A binder at this site had to cover an exposed tyrosine and its nonpolar neighbors while accommodating the glutamates and arginines around them. Burying a ring is generally favorable, but taking water away from a nearby charge is costly unless a polar partner replaces it. The target was an ArnR1-like winged helix-turn-helix domain-containing protein from a Desulfurococcaceae archaeon, and the binder was a nanobody.

Target sequence: MMKRCIHDVVYDILLSITNAGRPLKSRVCLASNLPLDRCERLLKVMEEYGLIYSRIIEGRRVYVLTERGYQYMGIYESLRDIFPLHYKPT

Starting nanobody: QVQLQESGGGLVQPGGSLRLSCAASGRTFSAVANSWFRQAPGKEREFVAVATRSTGYKFYADSVQGRFTVSRDDAKNTVYLQMNSLKPEDTAVYYCAILYERSPRDYEEYWGQGTQVTVSA

All structures and binding changes here were computed, and none was checked by experiment. Numbering is sequential along each chain rather than by an antibody scheme, and residues are the binder's unless assigned to the target. Each mutant was made from the parent, meaning the best design up to that point.

Initially, Ala33 in CDR1 and Val50, Thr52 and Phe59 in CDR2 surrounded target Tyr70, which lay on a helix. Arg53 and Ser54 engaged target Glu67, CDR3 reached the adjacent strands, and framework Glu44 paired with target Arg27.

Binding-wise, the F29G, R105G, E108D mutant was predicted to be impaired. Arg105 in CDR3 had touched target Glu48 and hydrogen-bonded to its backbone, while Phe29 and Glu108 had no steady partners. No reliable bound structure emerged, though the new glycines may have loosened the loops.

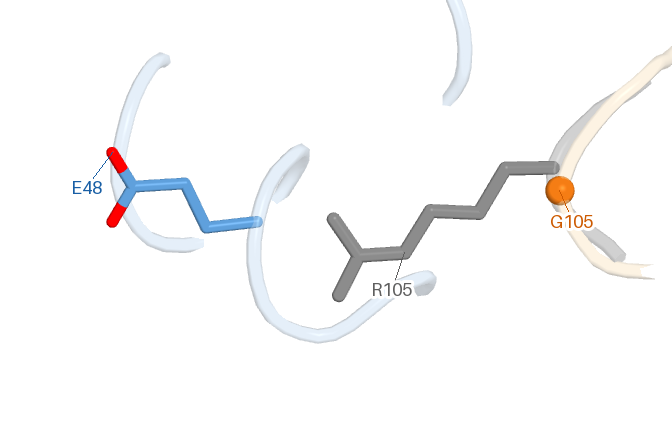
R105G beside target Glu48, with the old side chain in gray, the new one in orange and the target in blue. Throughout, dashed lines are the polar contacts of just the one model drawn; the text counts only contacts that most of the models share.

Compared with the parent, the binder carrying Y57V, F59Y and Y107E showed a large loss of predicted affinity. Tyr57 and Phe59 in CDR2 had covered the helix around target Gly74, and Tyr107 in CDR3 had rested on target Tyr53 and Thr66. Removing aromatic surface from both loops was a plausible cause, but the new contacts could not be established.

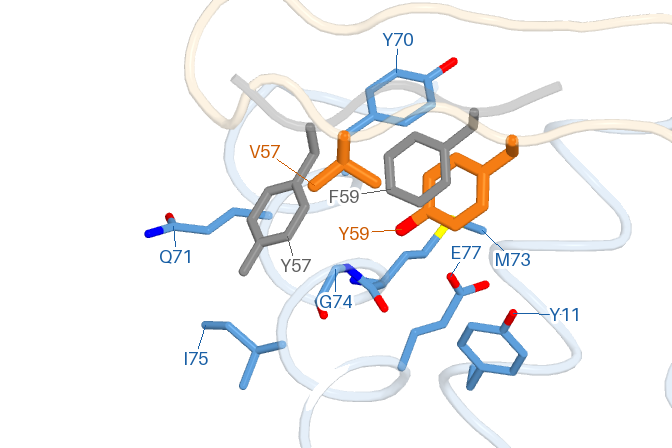
F59Y and Y57V near target Tyr70, Met73 and Gly74.

Making S35A and R53S would probably have compromised binding. Ser35 in CDR1 had only grazed target Tyr70, whereas Arg53 had formed a salt bridge with target Glu67. Serine cannot supply that charge, but without a dependable complex neither swap could be blamed.

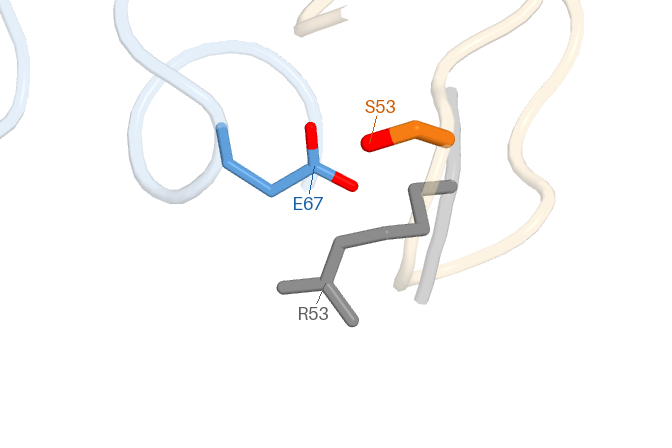
R53S beside target Glu67.

The S35D, Y57H, E109Q mutant was severely impaired in modelled binding, and its placement was uncertain. It put an acid at a position near target Tyr70, shrank the ring that had covered target Gln71 and Gly74, and neutralized the CDR3 partner of target Arg55. Any of these could have contributed.

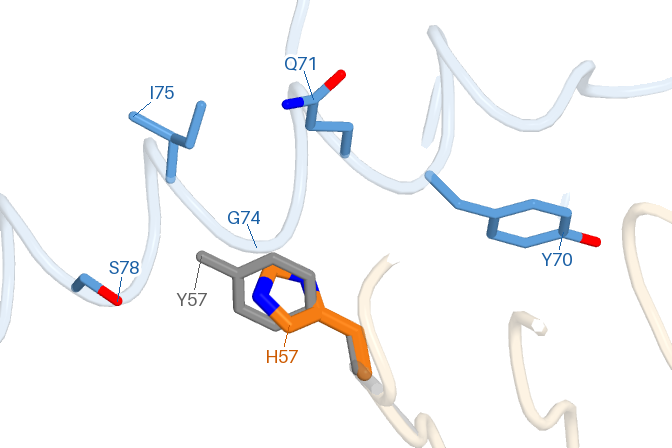
Y57H laid onto the parent's pose, near target Gln71 and Gly74.

Against the parent, A31I with R53K gave essentially no change in predicted affinity. Position 31 in CDR1 had no steady contact before or after. Lys53 kept the charge but lost the bridge to target Glu67, suggesting that the bridge was dispensable, although new packing of Ser54 on that glutamate may have compensated. The parent was retained.

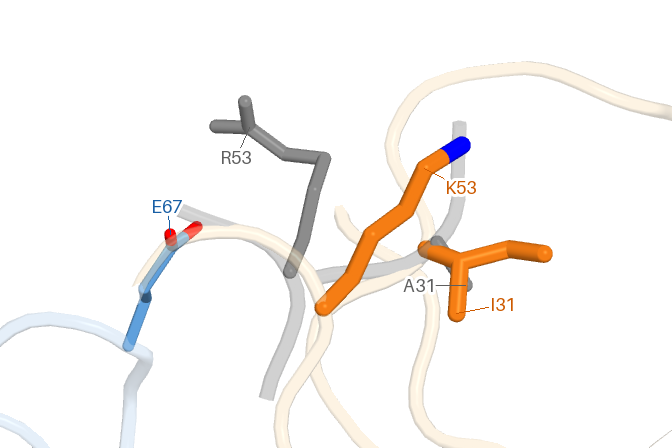
R53K and A31I with target Glu67.

Had A33I and V50L been made, binding would probably have stayed about the same. Both larger side chains still met target Tyr70, and Ile33 also reached target Thr66. Meanwhile Val32 lost target Glu67 and Phe59 lost target Tyr70, so the added bulk seemed mainly to redistribute packing. Neither swap was kept.

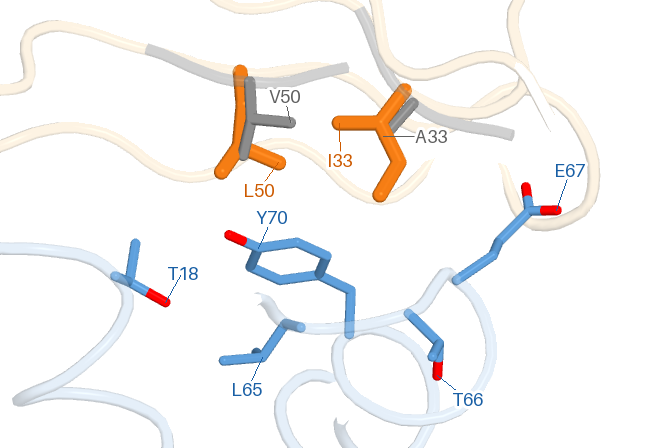
A33I and V50L around target Thr66 and Tyr70.

Predicted binding was badly impaired for R53L, Y57R and R105Q. The old residues had contacted target Glu67, Gln71, Gly74 and Glu48, and the mutant found no convincing orientation. One possible cost was trading the Tyr57 ring for a flexible cation over an uncharged patch.

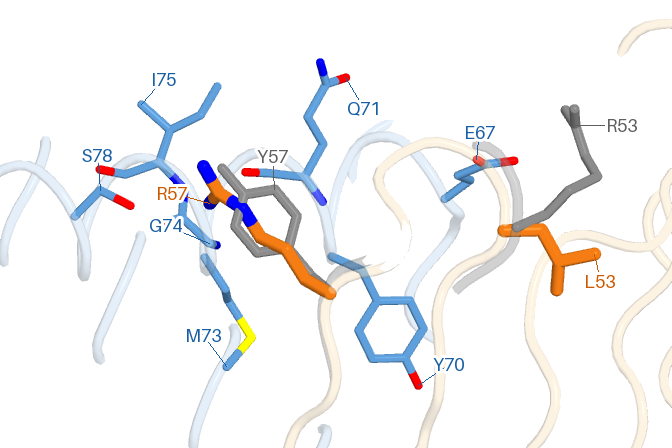
Y57R and R53L laid onto the parent's pose, near target Glu67, Gln71 and Gly74.

Relative to the parent, the Y57M, Y107Q mutant lost computed affinity. Flexible chains replaced the rings lying against the target's helix and its Tyr53. Such chains generally pay more entropy to settle on a surface, though the model was too uncertain to show where these went.

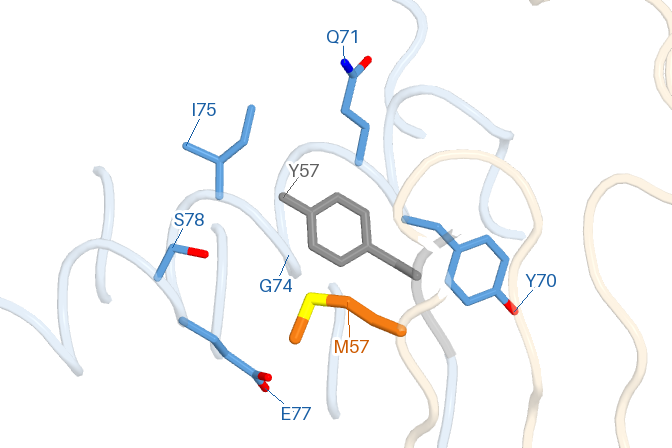
Y57M near target Tyr70, Gln71 and Gly74.

With Y57L and Y107F, binding was expected to be more or less untouched. Phe107 preserved the packing on target Tyr53 and Thr66, suggesting that the hydroxyl was unnecessary there. Leu57 only brushed the helix, so reduced contact at that position was apparently tolerable in this pairing. The starting design remained the parent.

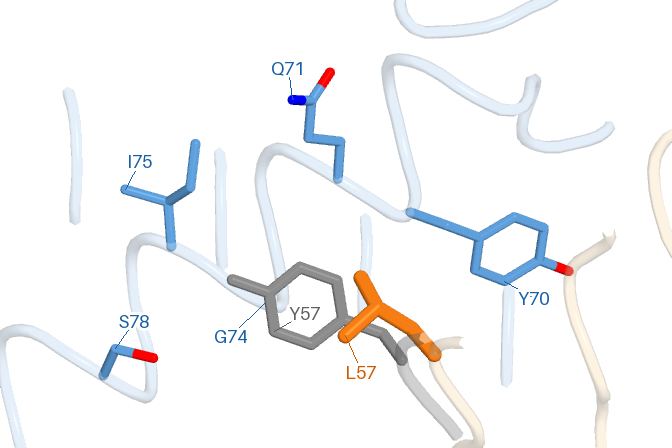
Y57L beside target Tyr70, Gln71 and Gly74.

In binding terms, the A33V, N34S, R105N mutant was predicted to be greatly improved. Where Ala33 had touched only target Tyr70, Val33 also reached target Thr66 and Glu67. That glutamate gained packing from Thr52 and a hydrogen bond from the Arg53 backbone, while losing Val32. Ser34 had no steady partner, and Asn105 gave up the contacts with target Glu48. A snug fit of the small branched valine was an attractive explanation, but no swap was isolated. All three were carried into the new parent.

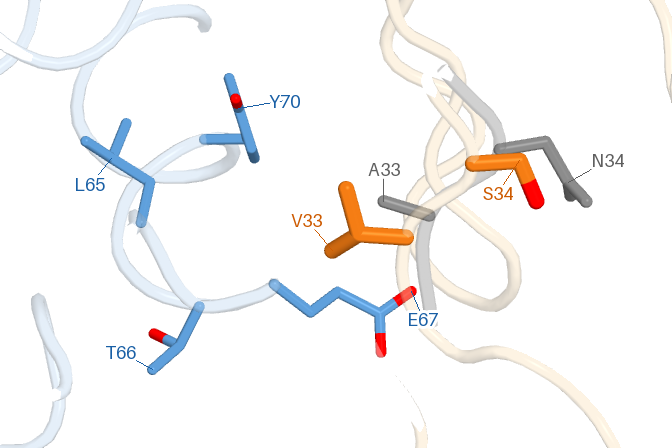
A33V and N34S near target Thr66, Glu67 and Tyr70.

Compared with this parent, the binder carrying S30N, T52V and Y57R showed a steep drop in predicted affinity. Asn30 made no lasting contact, and Val52 kept target Tyr70 but lost target Glu67. Arg57 gained a salt bridge to target Glu77. However, the Arg53 and Thr55 backbones stopped bonding to target Glu67, and Glu101 in CDR3 moved close to that like charge. Poorer surroundings for this carboxylate may have outweighed the new bridge.

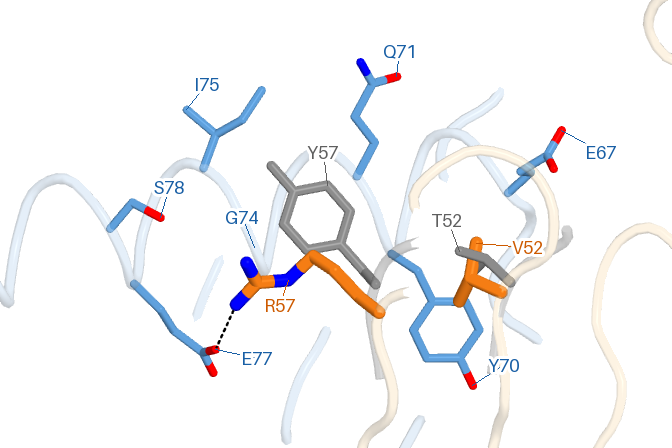
Y57R and T52V with target Glu67, Tyr70 and Glu77.

Introducing Y57D and E109D would probably have weakened binding. The shorter Asp109 preserved both packing and the salt bridge with target Arg55. Asp57 merely skimmed the helix that tyrosine had covered, and the Thr55 backbone bond to target Glu67 disappeared. That pointed tentatively to position 57.

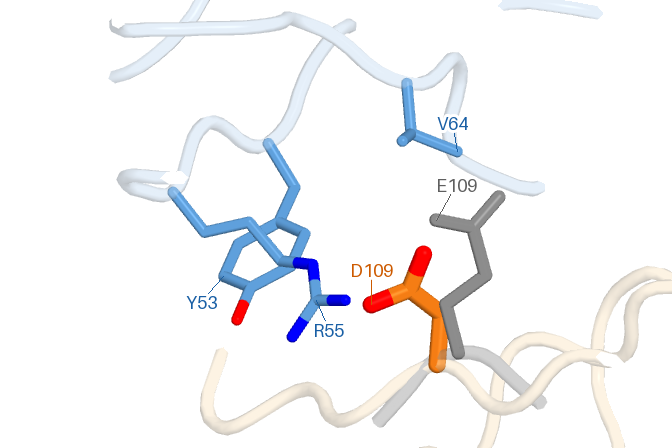
E109D near target Tyr53, Arg55 and Val64.

Modelled binding of the V50L, T52D, Y57G mutant was heavily impaired, with no trustworthy complex to inspect. Thr52 had sat against target Glu67 and Tyr70, so aspartate there risked repulsion, while Gly57 removed a packing side chain entirely. Leu50 had been tolerated earlier, making it the least likely suspect.

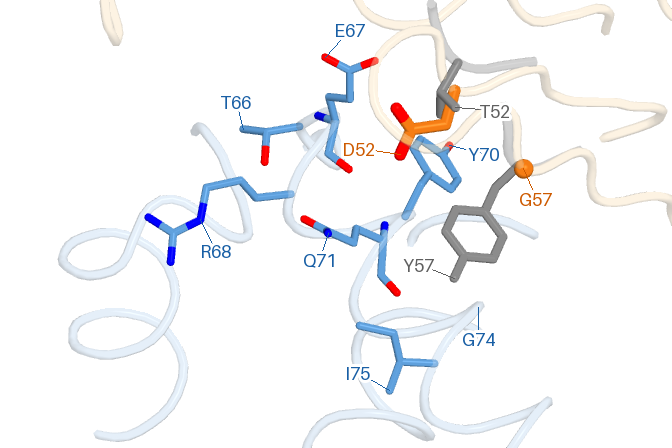
T52D and Y57G laid onto the parent's pose, near target Glu67, Tyr70 and Gly74.

Next to the parent, the V50F, Y57Q mutant showed much lower predicted affinity. Val50 had abutted target Tyr70, where phenylalanine might have been too bulky, and glutamine offered the helix less nonpolar surface than Tyr57. Both ideas remained guesses because the binder could not be placed reliably.

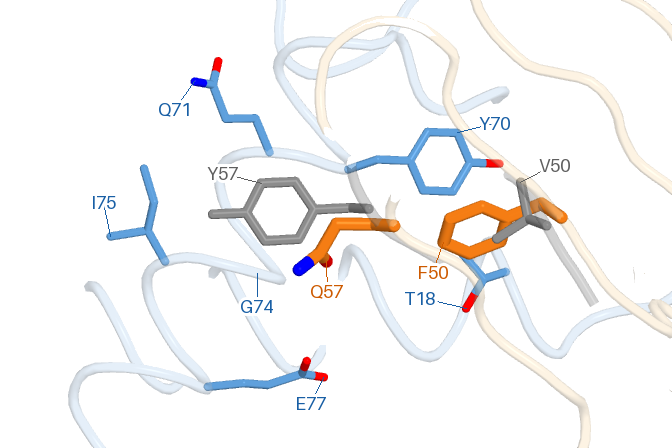
Y57Q and V50F near target Thr18, Tyr70 and Gly74.

Had Y57F and Y107L been made, binding would likely have suffered. Phe57 kept target Gly74 but exchanged target Gln71 for Tyr70. Leu107 retained its packing and backbone hydrogen bond to target Tyr53 while losing target Thr66. Perhaps a flat ring spanned that pair better, although the Thr55 backbone also lost its bond to target Glu67.

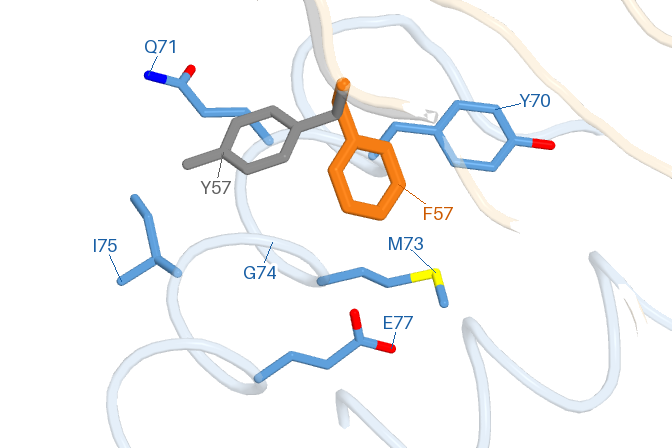
Y57F beside target Tyr70, Gln71 and Gly74.

Binding-wise, T52N with F59V was predicted to be strongly impaired. Asparagine brought a more polar group to the position facing target Glu67 and Tyr70, and valine had less reach than the ring that had covered target Tyr70 and Met73. Poorer packing seemed plausible, but the bound arrangement was unresolved.

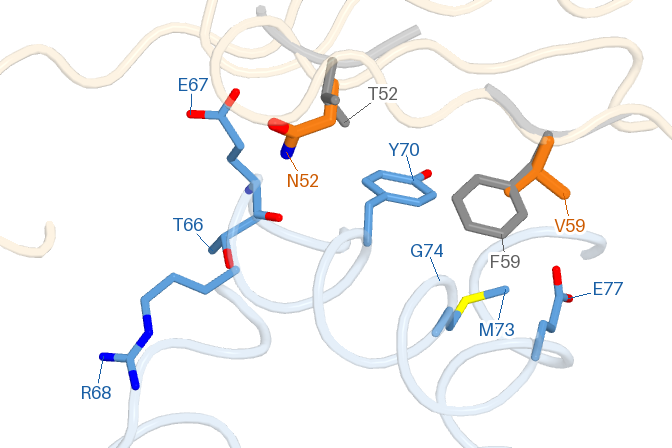
F59V and T52N laid onto the parent's pose, near target Glu67, Tyr70 and Met73.

In comparison to the parent, the binder carrying T52I and E109R gained predicted affinity. Ile52 added target Gln71 to the packing on target Glu67 and Tyr70. Arg109 surrendered the salt bridge with target Arg55 and lay against target Val64 instead. The whole binder shifted, with Ser54 gaining a hydrogen bond to target Gln71 and Val32 returning to target Glu67. Better packing may have paid for the lost ion pair, and both swaps were carried forward.

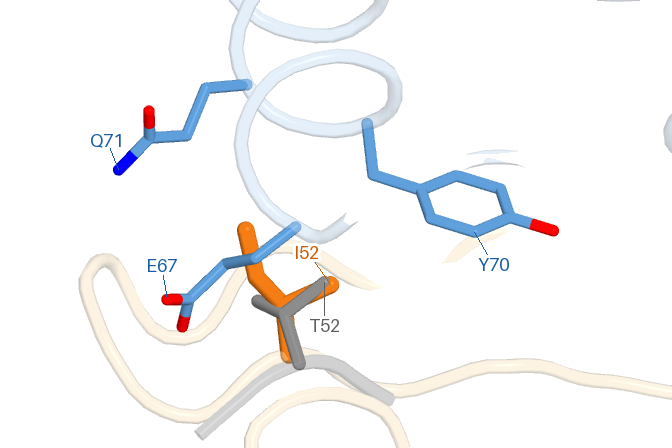
T52I with target Glu67, Tyr70 and Gln71.

Adding V32H and F59L was expected to improve binding. His32 in CDR1 leaned on target Glu67 as valine had, while Leu59 only grazed target Leu15, Thr18 and Met73, where Phe59 had packed in the shifted complex. Those contacts did not explain the gain. It may have been indirect, since Thr55 regained target Gln71 and Glu101 hydrogen-bonded to the backbone of target Glu67. This mutant became the parent.

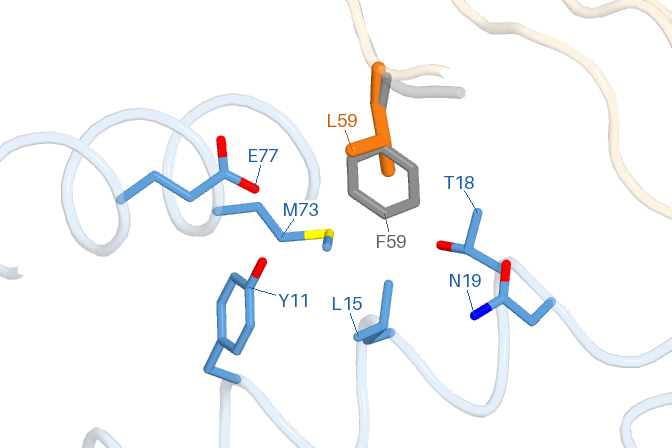
F59L near target Leu15, Thr18 and Met73.

The V33I, I52V, Y107W mutant was sharply impaired in computed binding. Ile33 added target Thr66, Trp107 spread along target Tyr53, Ser54, Arg55 and Val64, and Glu108 paired with target Arg55. Yet Val52 lost target Gln71, and the binder's Arg53 and Ser54 backbones released target Glu67. Extra contact elsewhere apparently could not replace a well-seated CDR2.

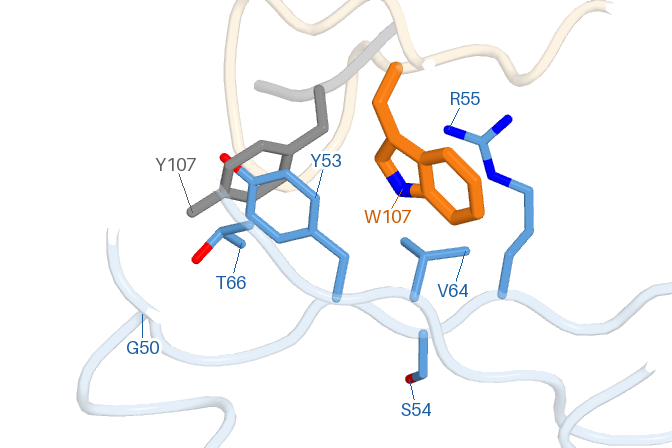
Y107W beside target Tyr53, Ser54, Arg55 and Val64.

The best design therefore carried V32H, A33V, N34S, T52I, F59L, R105N and E109R. It was predicted to bind far better than the start, with a confidently modelled interface.

Final nanobody: QVQLQESGGGLVQPGGSLRLSCAASGRTFSAHVSSWFRQAPGKEREFVAVAIRSTGYKLYADSVQGRFTVSRDDAKNTVYLQMNSLKPEDTAVYYCAILYERSPNDYERYWGQGTQVTVSA

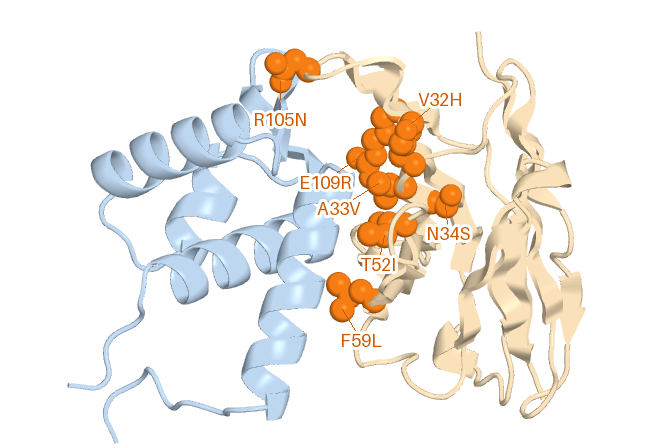
The final complex, with the target in pale blue, the binder in pale orange and side chains that differ from the start as orange spheres.

Overall, the predictions favored aliphatic side chains around target Tyr70, namely Val33, Val50 and Ile52. Size seemed to matter, as no mutant with isoleucine at 33 improved, and those with valine, aspartate or asparagine at 52 all fared much worse. They also favored a CDR2 that offered target Glu67 backbone hydrogen bonds from Arg53 and Ser54, with Ser54 also bonding to target Gln71.

On the flanks, the models preferred Tyr57 along the helix and tyrosine or phenylalanine at 107 across target Tyr53 and Thr66. Leucine was the only replacement at 57 seen without a predicted loss. Framework Glu44 stayed paired with target Arg27, whereas the salt bridges from 53 and 109 and the ring at 59 appeared expendable. Because swaps always came in groups, these preferences remained inferences. With that caveat, the predictions argued against charged or very small residues at 57, oversized rings at 50 or 107, and any new contact bought by pulling the Arg53 and Ser54 backbones away from target Glu67.